Reshaping a nanobody against an Akkermansia repeat protein

A tyrosine stands out from one helix of the target, a tetratricopeptide repeat protein from Akkermansia sp. NBRC 115031, with a glutamate, an aspartate and two lysines close by. This helical surface was the site for a nanobody binder. All structures and outcomes described here are predictions from a model and have not been verified by measurement.

Target sequence: RAATLGDPEAQFEIANTFQSIGDRKSAVTWLMKAAEQGFTRAQVNLGYCYETGDGVAKDLDKSAEWYNKAANLGNGEAKYLLDKLKERQR

Starting nanobody: EVQLVESGGGLVQTGDSLRLSCAASGSKYRIISMAWFRQAPGKQRELVARVYENYPPDYADFAKVRFTISRDTAKQTVYLQMSSLRPEDTAVYYCAVFAIWYDYWGQGTQVTVSS

In silico complex, binder last:
């Protein structure tokens, strides 16, 4: 599979597949692989997993870190989500 | 499954206005943003505008003055009000929904602006 070849888009699609069948921990594992390679959609989804505790323990600091990484790479959805997260923490 | 129903396209004259709409249904994931893209023949698909919830929308430079994006959150519907249309606005306009986990695209609606 392309994911075993290190392709971040394929890793993200594998994560989506695990999410669709309810295997949230496996979904996060594959999201991390893609996110570490700078795939901003995976970074957004990983940030959301930390924000809500989906497949990992809830951790708002890690959520903000991943949203910020995606925002710095130009992802507008991540910037929106980061700003909304900061509004809730005030 | 998310379904996107686009409407409002058609043939108009230079200077006319059109209002595009797109209703989204069936998403089980949080919707982050809704957007309009366009693609003219032989060109790459390009962002026109994107809207969030309680947050400033994004506009492409060509759209800032003449187009307005808005969202009805209760109906999960996005609108694009286009004014002062020009022949170069001729394109297929696509509705897109960007959710956590999945992006969804409509089939497109043709906008044709004649001289």
């Amino acid at each position: 599979r392309a994911a075993t070849l290190g392709d971040p888009e394929a890793q993200f699609e594998i994560a989506n597949t695990f999410q669709s069948i309810g295997d949230r921990k496996s979904a996060v594992t594959w999201l991390m692989k893609a996110a570490e390679q700078g795939f901003t959609r995976a970074q957004v989804n990983l940030g959301y997993c930390y924000e809500t505790g989906d497949g990992v323990a809830k951790d708002l600091d890690k959520s903000a870190e991943w949203y910020n990484k995606a925002a710095n790479l130009g992802n507008g959805e991540a910037k929106y989500l980061l700003d909304k997260l900061k509004e809730r923490q005030r | 499954e998310v379904q996107l129903v686009e409407s409002g396209g058609g043939l108009v004259q230079t200077g006319d206005s059109l209002r595009l709409s797109c209703a989204a249904s069936g998403s089980k994931y949080r919707i982050i943003s809704m957007a309009w893209f366009r693609q003219a023949p032989g060109k790459q698909r390009e962002l026109v505008a994107r809207v969030y919830e309680n947050y400033p929308p994004d506009y492409a430079d060509f759209a800032k003055v003449r187009f307005t994006i808005s969202r009805d959150t209760a109906k999960q519907t996005v609108y694009l009000q286009m004014s002062s249309l020009r022949p170069e606005d001729t394109a297929v306009y696509y509705c897109a929904v960007f959710a956590i986990w999945y992006d969804y695209w409509g089939q497109g609606t043709q906008v044709t602006v004649s001289s």

Residues are numbered sequentially along each chain, without an antibody numbering scheme. At the start, that tyrosine, the target's Tyr80, lay against Ile32 of CDR1 and Tyr52 and Tyr55 of CDR2. The binder's Ser33 and Arg50 engaged the target's Glu77, while Trp101 of CDR3 rested among the target's Ala15, Asn16, Gln19, Leu31 and Asn45. Every swap was made in the binder, and each design was compared with its parent, the best design up to that point.

The first design put lysine in place of Arg30 and aspartate in place of Tyr55, and predicted binding was reduced. Tyr55 had hydrogen-bonded to the target's Asp83. Aspartate formed a salt bridge with the target's Lys84 but brought its negative charge close to Asp83, probably a poor trade. Position 30 remained peripheral.

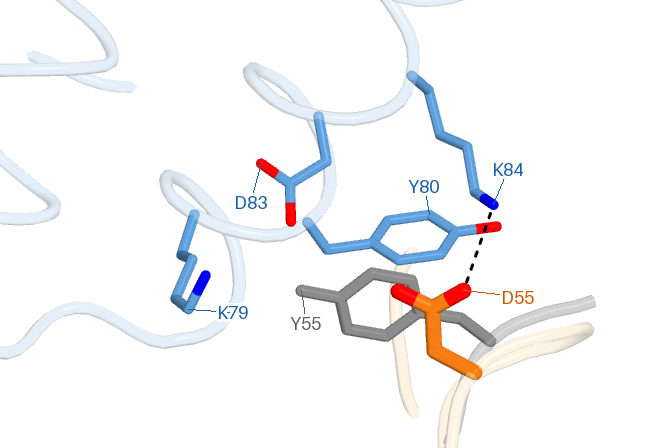
Aspartate in place of Tyr55 near the target's Tyr80, Asp83 and Lys84, with the old side chain gray, the new one orange and target residues blue. Here and below, any dashes link polar atoms that lie close in one sampled model; the text goes by what most predictions agree on, which may be fewer bonds.

With tyrosine in place of Arg30 and glycine in place of Tyr102, predicted binding was improved. Arginine had only grazed the target, whereas the new ring lay against the target's Tyr48 and hydrogen-bonded to its Tyr80. Position 102 had little contact to lose. The aromatic contact is a plausible cause, though neither swap was tested alone. This design became the parent.

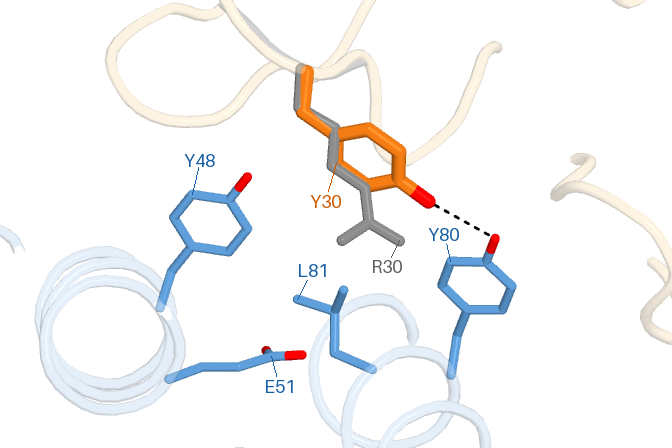
Tyrosine in place of Arg30, with the target's Tyr48, Tyr80 and Leu81.

Leucine in place of Tyr52 and lysine in place of Tyr55 greatly reduced predicted binding. Both still touched the target's Tyr80, but position 52 lost its hydrogen bond to the Gly76 backbone and its contact with Glu77. Lysine, despite its complementary charge, made no salt bridge with the target's Asp83.

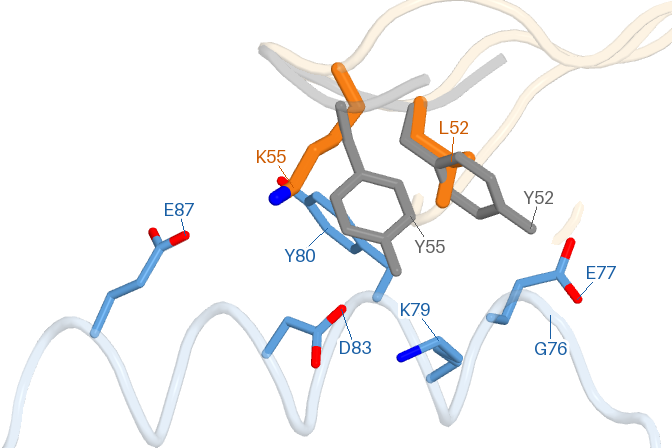
Leucine in place of Tyr52 and lysine in place of Tyr55, near the target's Gly76, Tyr80 and Asp83.

Phenylalanine in place of Tyr55, together with arginine in place of Phe98, reduced predicted binding. Phenylalanine kept the ring contacts but had no hydroxyl for the target's Asp83. Arg98 gained a salt bridge to the target's Glu77 and a hydrogen bond to Asn45, yet approached the like-charged Arg41. The binder's Tyr30 also left the target's Tyr48.

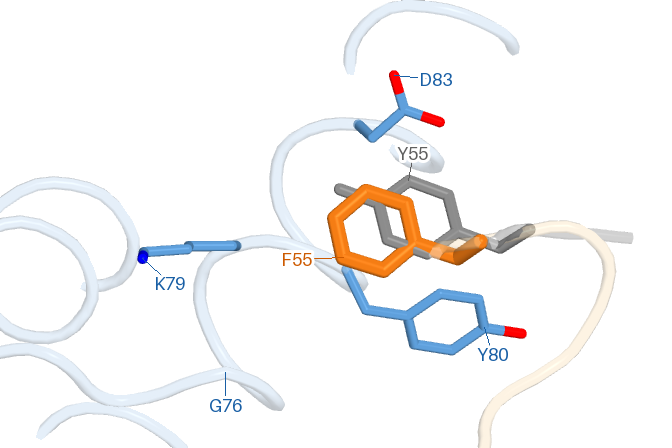
Phenylalanine in place of Tyr55, beside the target's Lys79, Tyr80 and Asp83.

For tryptophan in place of Phe98 and methionine in place of Ile100, predicted binding was reduced. The new residues reached the target's Arg41 and Asn45, respectively, but the binder's Tyr30 lost contact with the target's Tyr48. Added bulk may have disturbed the neighboring loop.

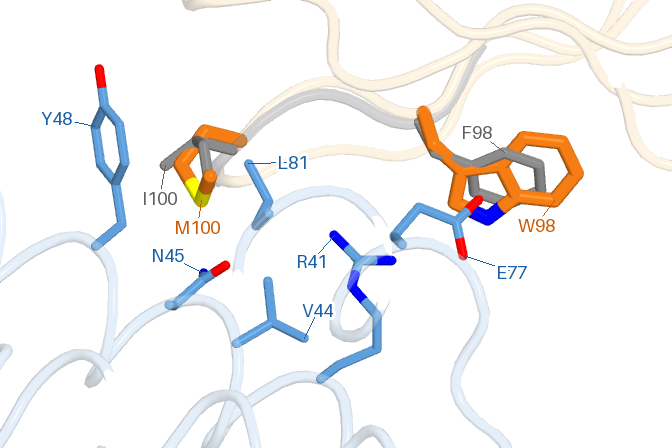
Tryptophan in place of Phe98 and methionine in place of Ile100, with the target's Arg41, Asn45 and Tyr48.

Glutamate in place of Asp58 and asparagine in place of Asp103 left predicted binding essentially unchanged, and the parent was kept. Glu58 only brushed the target's Gly76, while neutral Asn103 gave up the salt bridge to the target's Arg41. That bridge seemed dispensable, as can happen when water competes for charged groups.

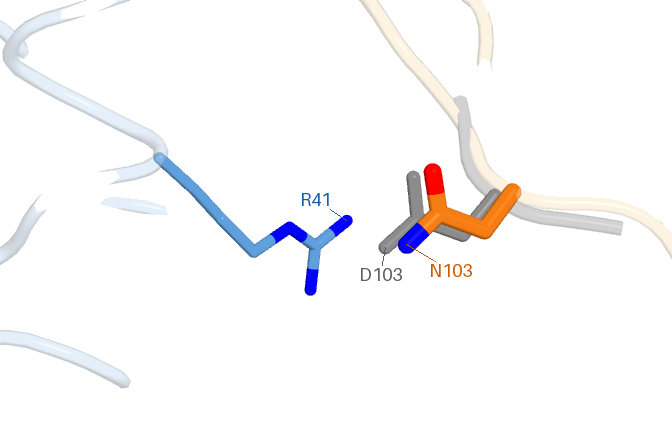
Asparagine in place of Asp103, next to the target's Arg41.

When the design had isoleucine in place of Tyr30 and threonine in place of Trp101, predicted binding was sharply reduced. The model could not place the nanobody reliably. Two rings had been removed at once, one from the target's Tyr48 and one from the patch around its Leu31.

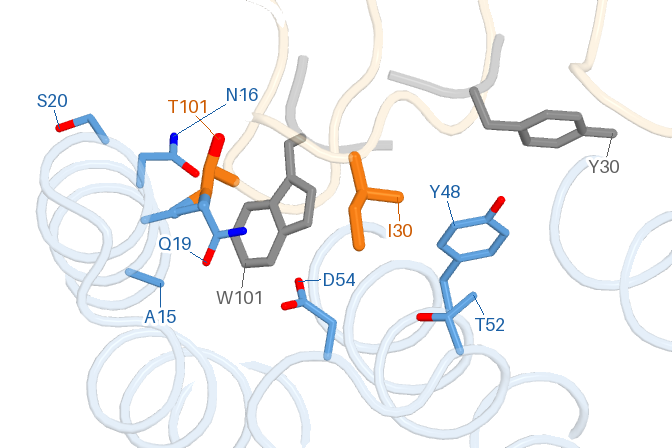
Threonine in place of Trp101 and isoleucine in place of Tyr30, with the target's Asn16, Gln19 and Tyr48.

Isoleucine in place of Tyr52 with tryptophan in place of Tyr55 reduced predicted binding. Both stayed against the target's Tyr80, but the hydrogen bonds to its Gly76 and Asp83 disappeared, and the binder's Ile32 slipped away from Tyr80 and Leu81. Hydrophobic bulk apparently did not substitute for the two tyrosines.

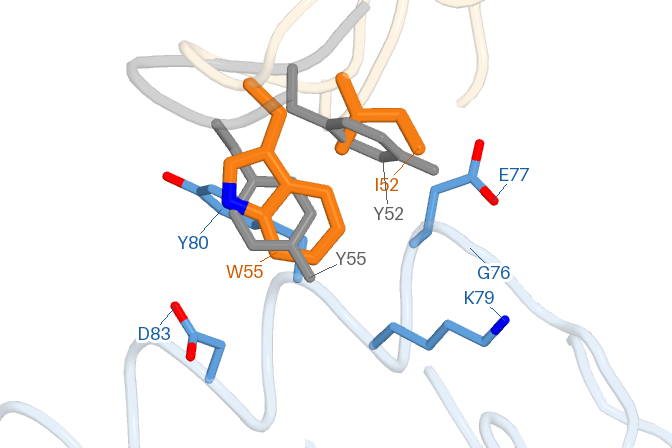
Tryptophan in place of Tyr55 and isoleucine in place of Tyr52, around the target's Gly76, Tyr80 and Asp83.

Glutamine in place of Tyr29 and glutamate in place of Gly102 gave a design whose predicted binding was reduced. Position 29 lost a faint touch on the target's Gln19, and Glu102 formed no salt bridge with the target's Arg41. These small differences do not clearly explain the result.

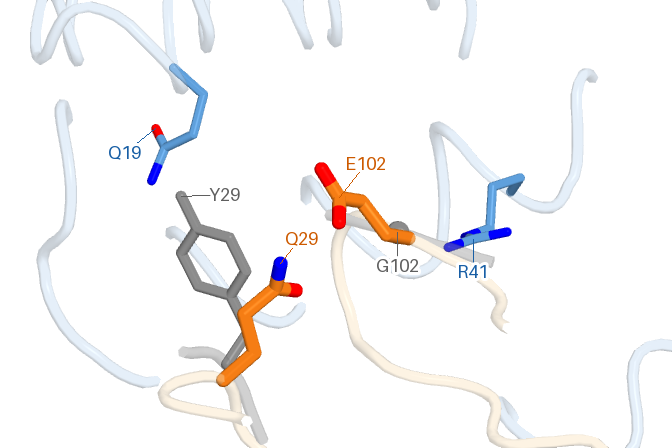
Glutamine in place of Tyr29 and glutamate in place of Gly102, with the target's Gln19 and Arg41.

With tyrosine in place of both Arg50 and Ile100, predicted binding was heavily reduced, and no dependable pose emerged. Tyr50 could not replace the salt bridge to the target's Glu77, and a ring at 100 may have been too large beside the target's Tyr48.

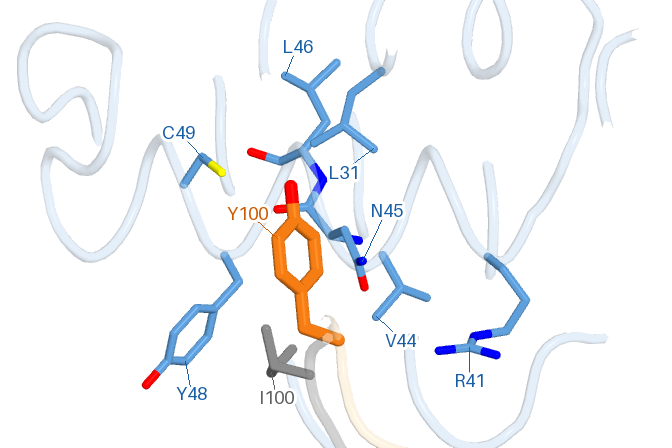
Tyrosine in place of Ile100, overlaid on the parent's pose near the target's Val44, Asn45 and Tyr48.

Leucine in place of Phe98 and tyrosine in place of Trp101 reduced predicted binding by a wide margin. Leu98 met the target's Glu77, and Tyr101 hydrogen-bonded to the target's Asp54. However, the single ring no longer covered the target's Ala15, Asn16 and Leu31, suggesting that this patch needed tryptophan's broader surface.

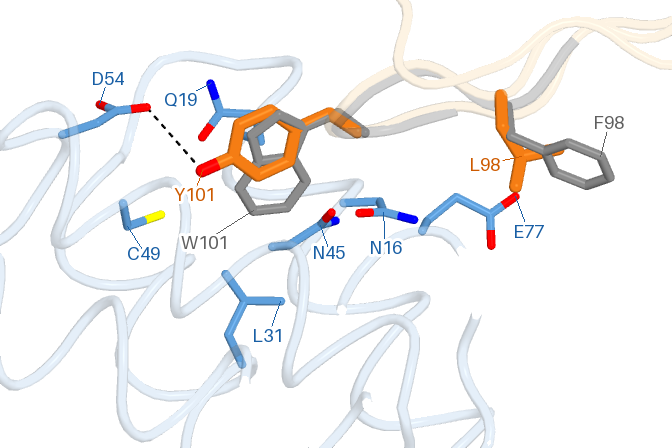
Tyrosine in place of Trp101 and leucine in place of Phe98, with the target's Gln19, Leu31, Asp54 and Glu77.

Next came glutamine in place of Ile32 and threonine in place of Ser33, and predicted binding was greatly reduced. The pose became uncertain. Ile32 had nestled against the target's Glu77, Tyr80 and Leu81, where a polar amide probably fits poorly. Threonine's extra methyl might also have hindered the hydrogen bond to Glu77.

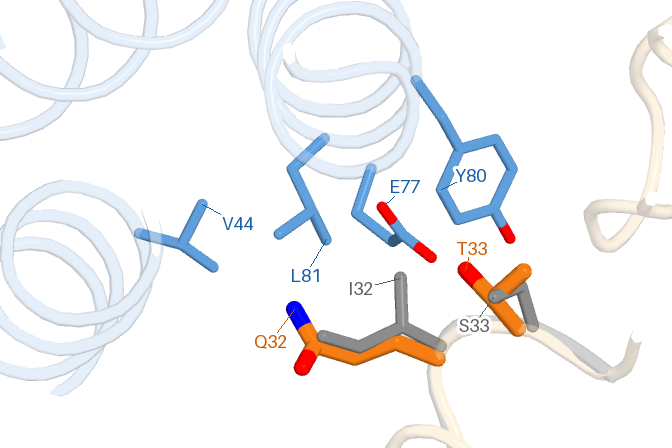
Glutamine in place of Ile32 and threonine in place of Ser33, overlaid on the parent's pose by the target's Glu77, Tyr80 and Leu81.

Threonine in place of Tyr30, paired with tyrosine in place of Trp101, strongly reduced predicted binding. Thr30 made no lasting contact with the target, and Tyr101 held only the target's Gln19. Smaller side chains thus gave up coverage at two places.

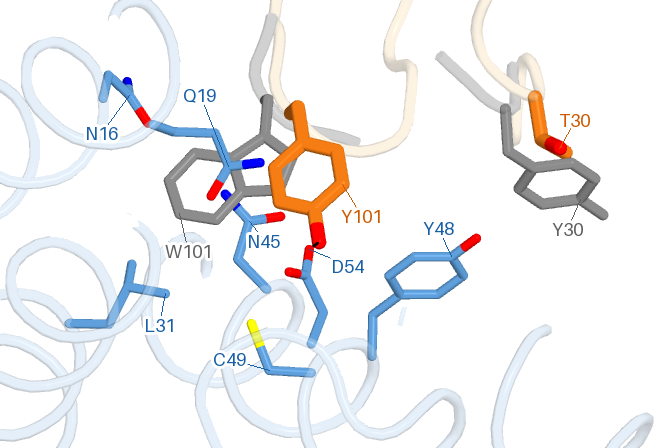
Tyrosine in place of Trp101 and threonine in place of Tyr30, near the target's Gln19, Leu31 and Tyr48.

Lysine in place of Arg50 and aspartate in place of Glu53 improved predicted binding. Both swaps conserved charge: lysine kept the salt bridge to the target's Glu77, and Asp53 remained marginal. The binder's Phe98 now settled against Glu77, perhaps reflecting a closer fit. Both swaps were carried forward in the new parent.

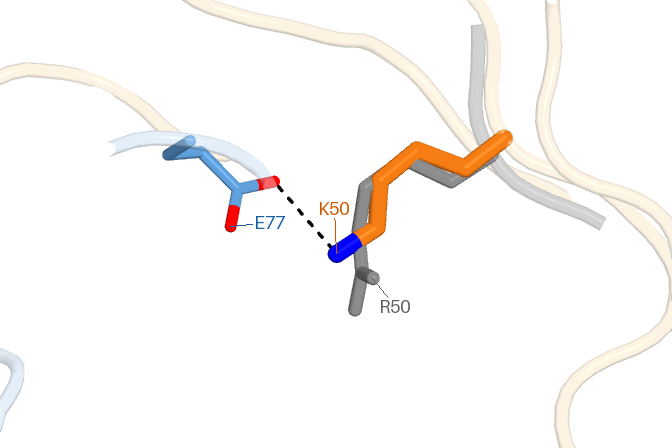
Lysine in place of Arg50, facing the target's Glu77.

For leucine in place of Tyr29 and threonine in place of Trp101, predicted binding was severely reduced. Leu29 found no stable contact, and Thr101 retained only the target's Asn16. The nanobody shifted, pulling its Ile32 off the target's Glu77 and Tyr80, as though the tryptophan had anchored the whole pose.

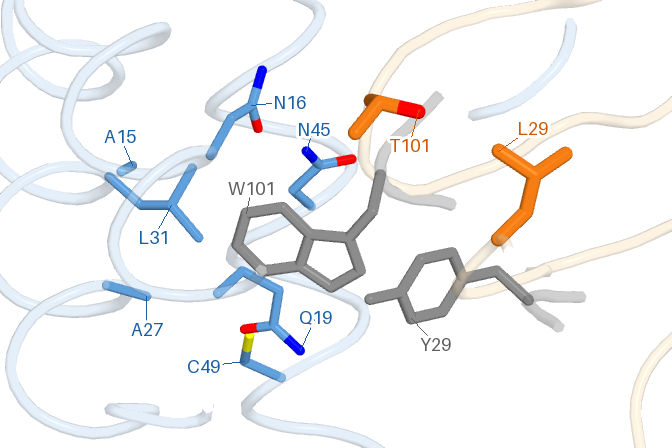
Threonine in place of Trp101 and leucine in place of Tyr29, with the target's Asn16, Gln19 and Leu31.

With valine in place of Tyr52 and alanine in place of Trp101, predicted binding was greatly reduced, leaving no credible pose. Such short side chains presumably could neither bond to the target's Gly76 nor span its Ala15 and Leu31.

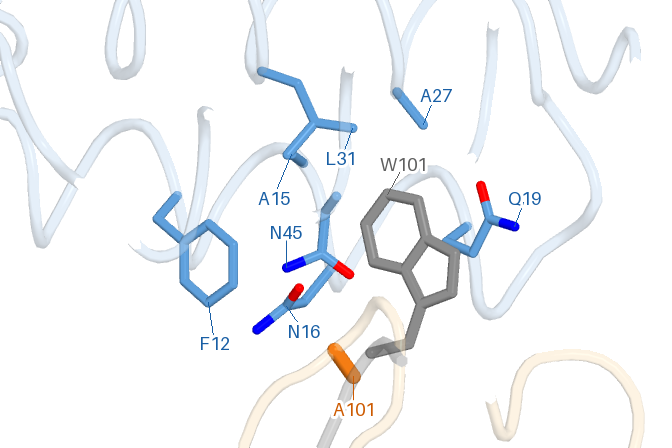
Alanine in place of Trp101, among the target's Ala15, Asn16, Gln19 and Leu31.

Arginine in place of Lys50 and threonine in place of Asp53 reduced predicted binding. The salt bridge to the target's Glu77 persisted, but the binder's Phe98 drew away from that residue. This fits a preference for lysine at 50, although position 53 had changed alongside it both times.

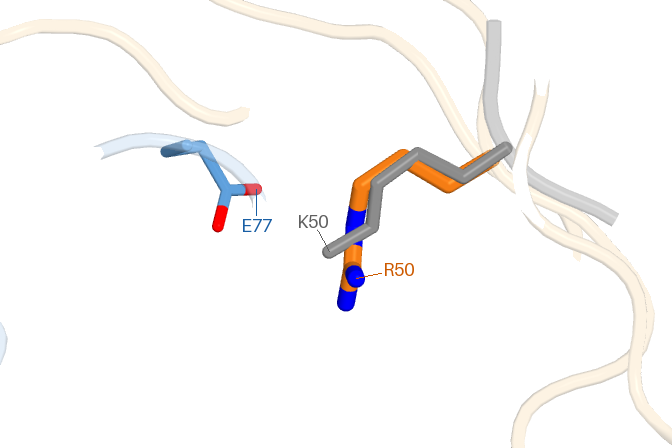
Arginine in place of Lys50, beside the target's Glu77.

With leucine in place of Ile100 and glutamine in place of Asp103, predicted binding was improved. Leucine kept the target's Tyr48 and added Asn45, while glutamine lay against the target's Arg41 without a salt bridge. The binder's Trp101 reached the target's Phe12 and hydrogen-bonded to Asn45 through both backbone and side chain. The pair may have helped by seating the tryptophan better.

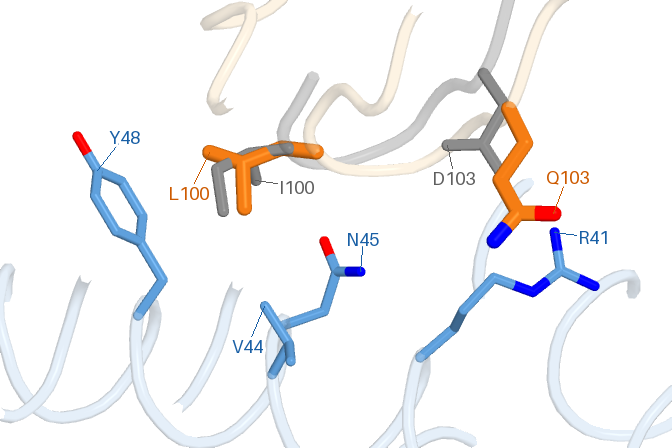
Leucine in place of Ile100 and glutamine in place of Asp103, with the target's Arg41, Asn45 and Tyr48.

That design was the best overall, carrying Tyr30, Lys50, Asp53, Leu100, Gly102 and Gln103. Its predicted binding was greatly improved over the start, and its interface was modelled with confidence.

Final nanobody: EVQLVESGGGLVQTGDSLRLSCAASGSKYYIISMAWFRQAPGKQRELVAKVYDNYPPDYADFAKVRFTISRDTAKQTVYLQMSSLRPEDTAVYYCAVFALWGQYWGQGTQVTVSS

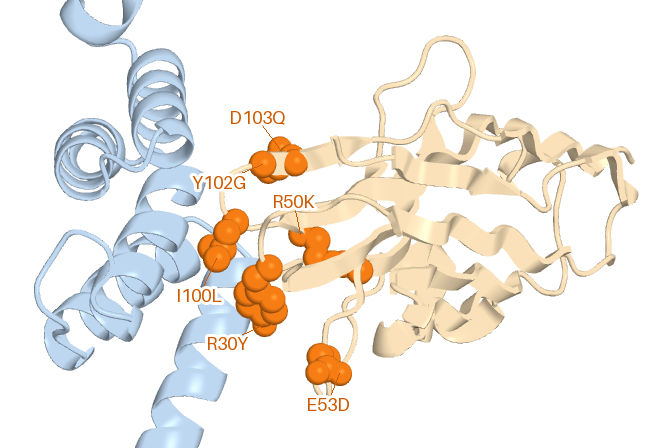
The final complex, with the target pale blue, the binder pale orange and side chains that differ from the start as orange spheres.

For this target, the predictions favor a binder with tryptophan at 101, spread across the target's Phe12, Ala15, Asn16, Gln19, Leu31 and Asn45. They favor tyrosines at 52 and 55, whose rings meet the target's Tyr80 and whose hydroxyls can bond to Gly76 and Asp83, with hydrophobic Ile32 alongside. The target's Glu77 suits a small hydrogen-bond donor at 33 and a positive charge at 50, while its Tyr48 suits tyrosine at 30 and leucine at 100. Position 103 can be neutral. Because swaps came in pairs, these individual preferences remain inferences. The predictions argue against shrinking Trp101, replacing either of those CDR2 tyrosines, enlarging 98 and 100, or gaining a salt bridge at the price of a like charge beside the target's Asp83 or Arg41.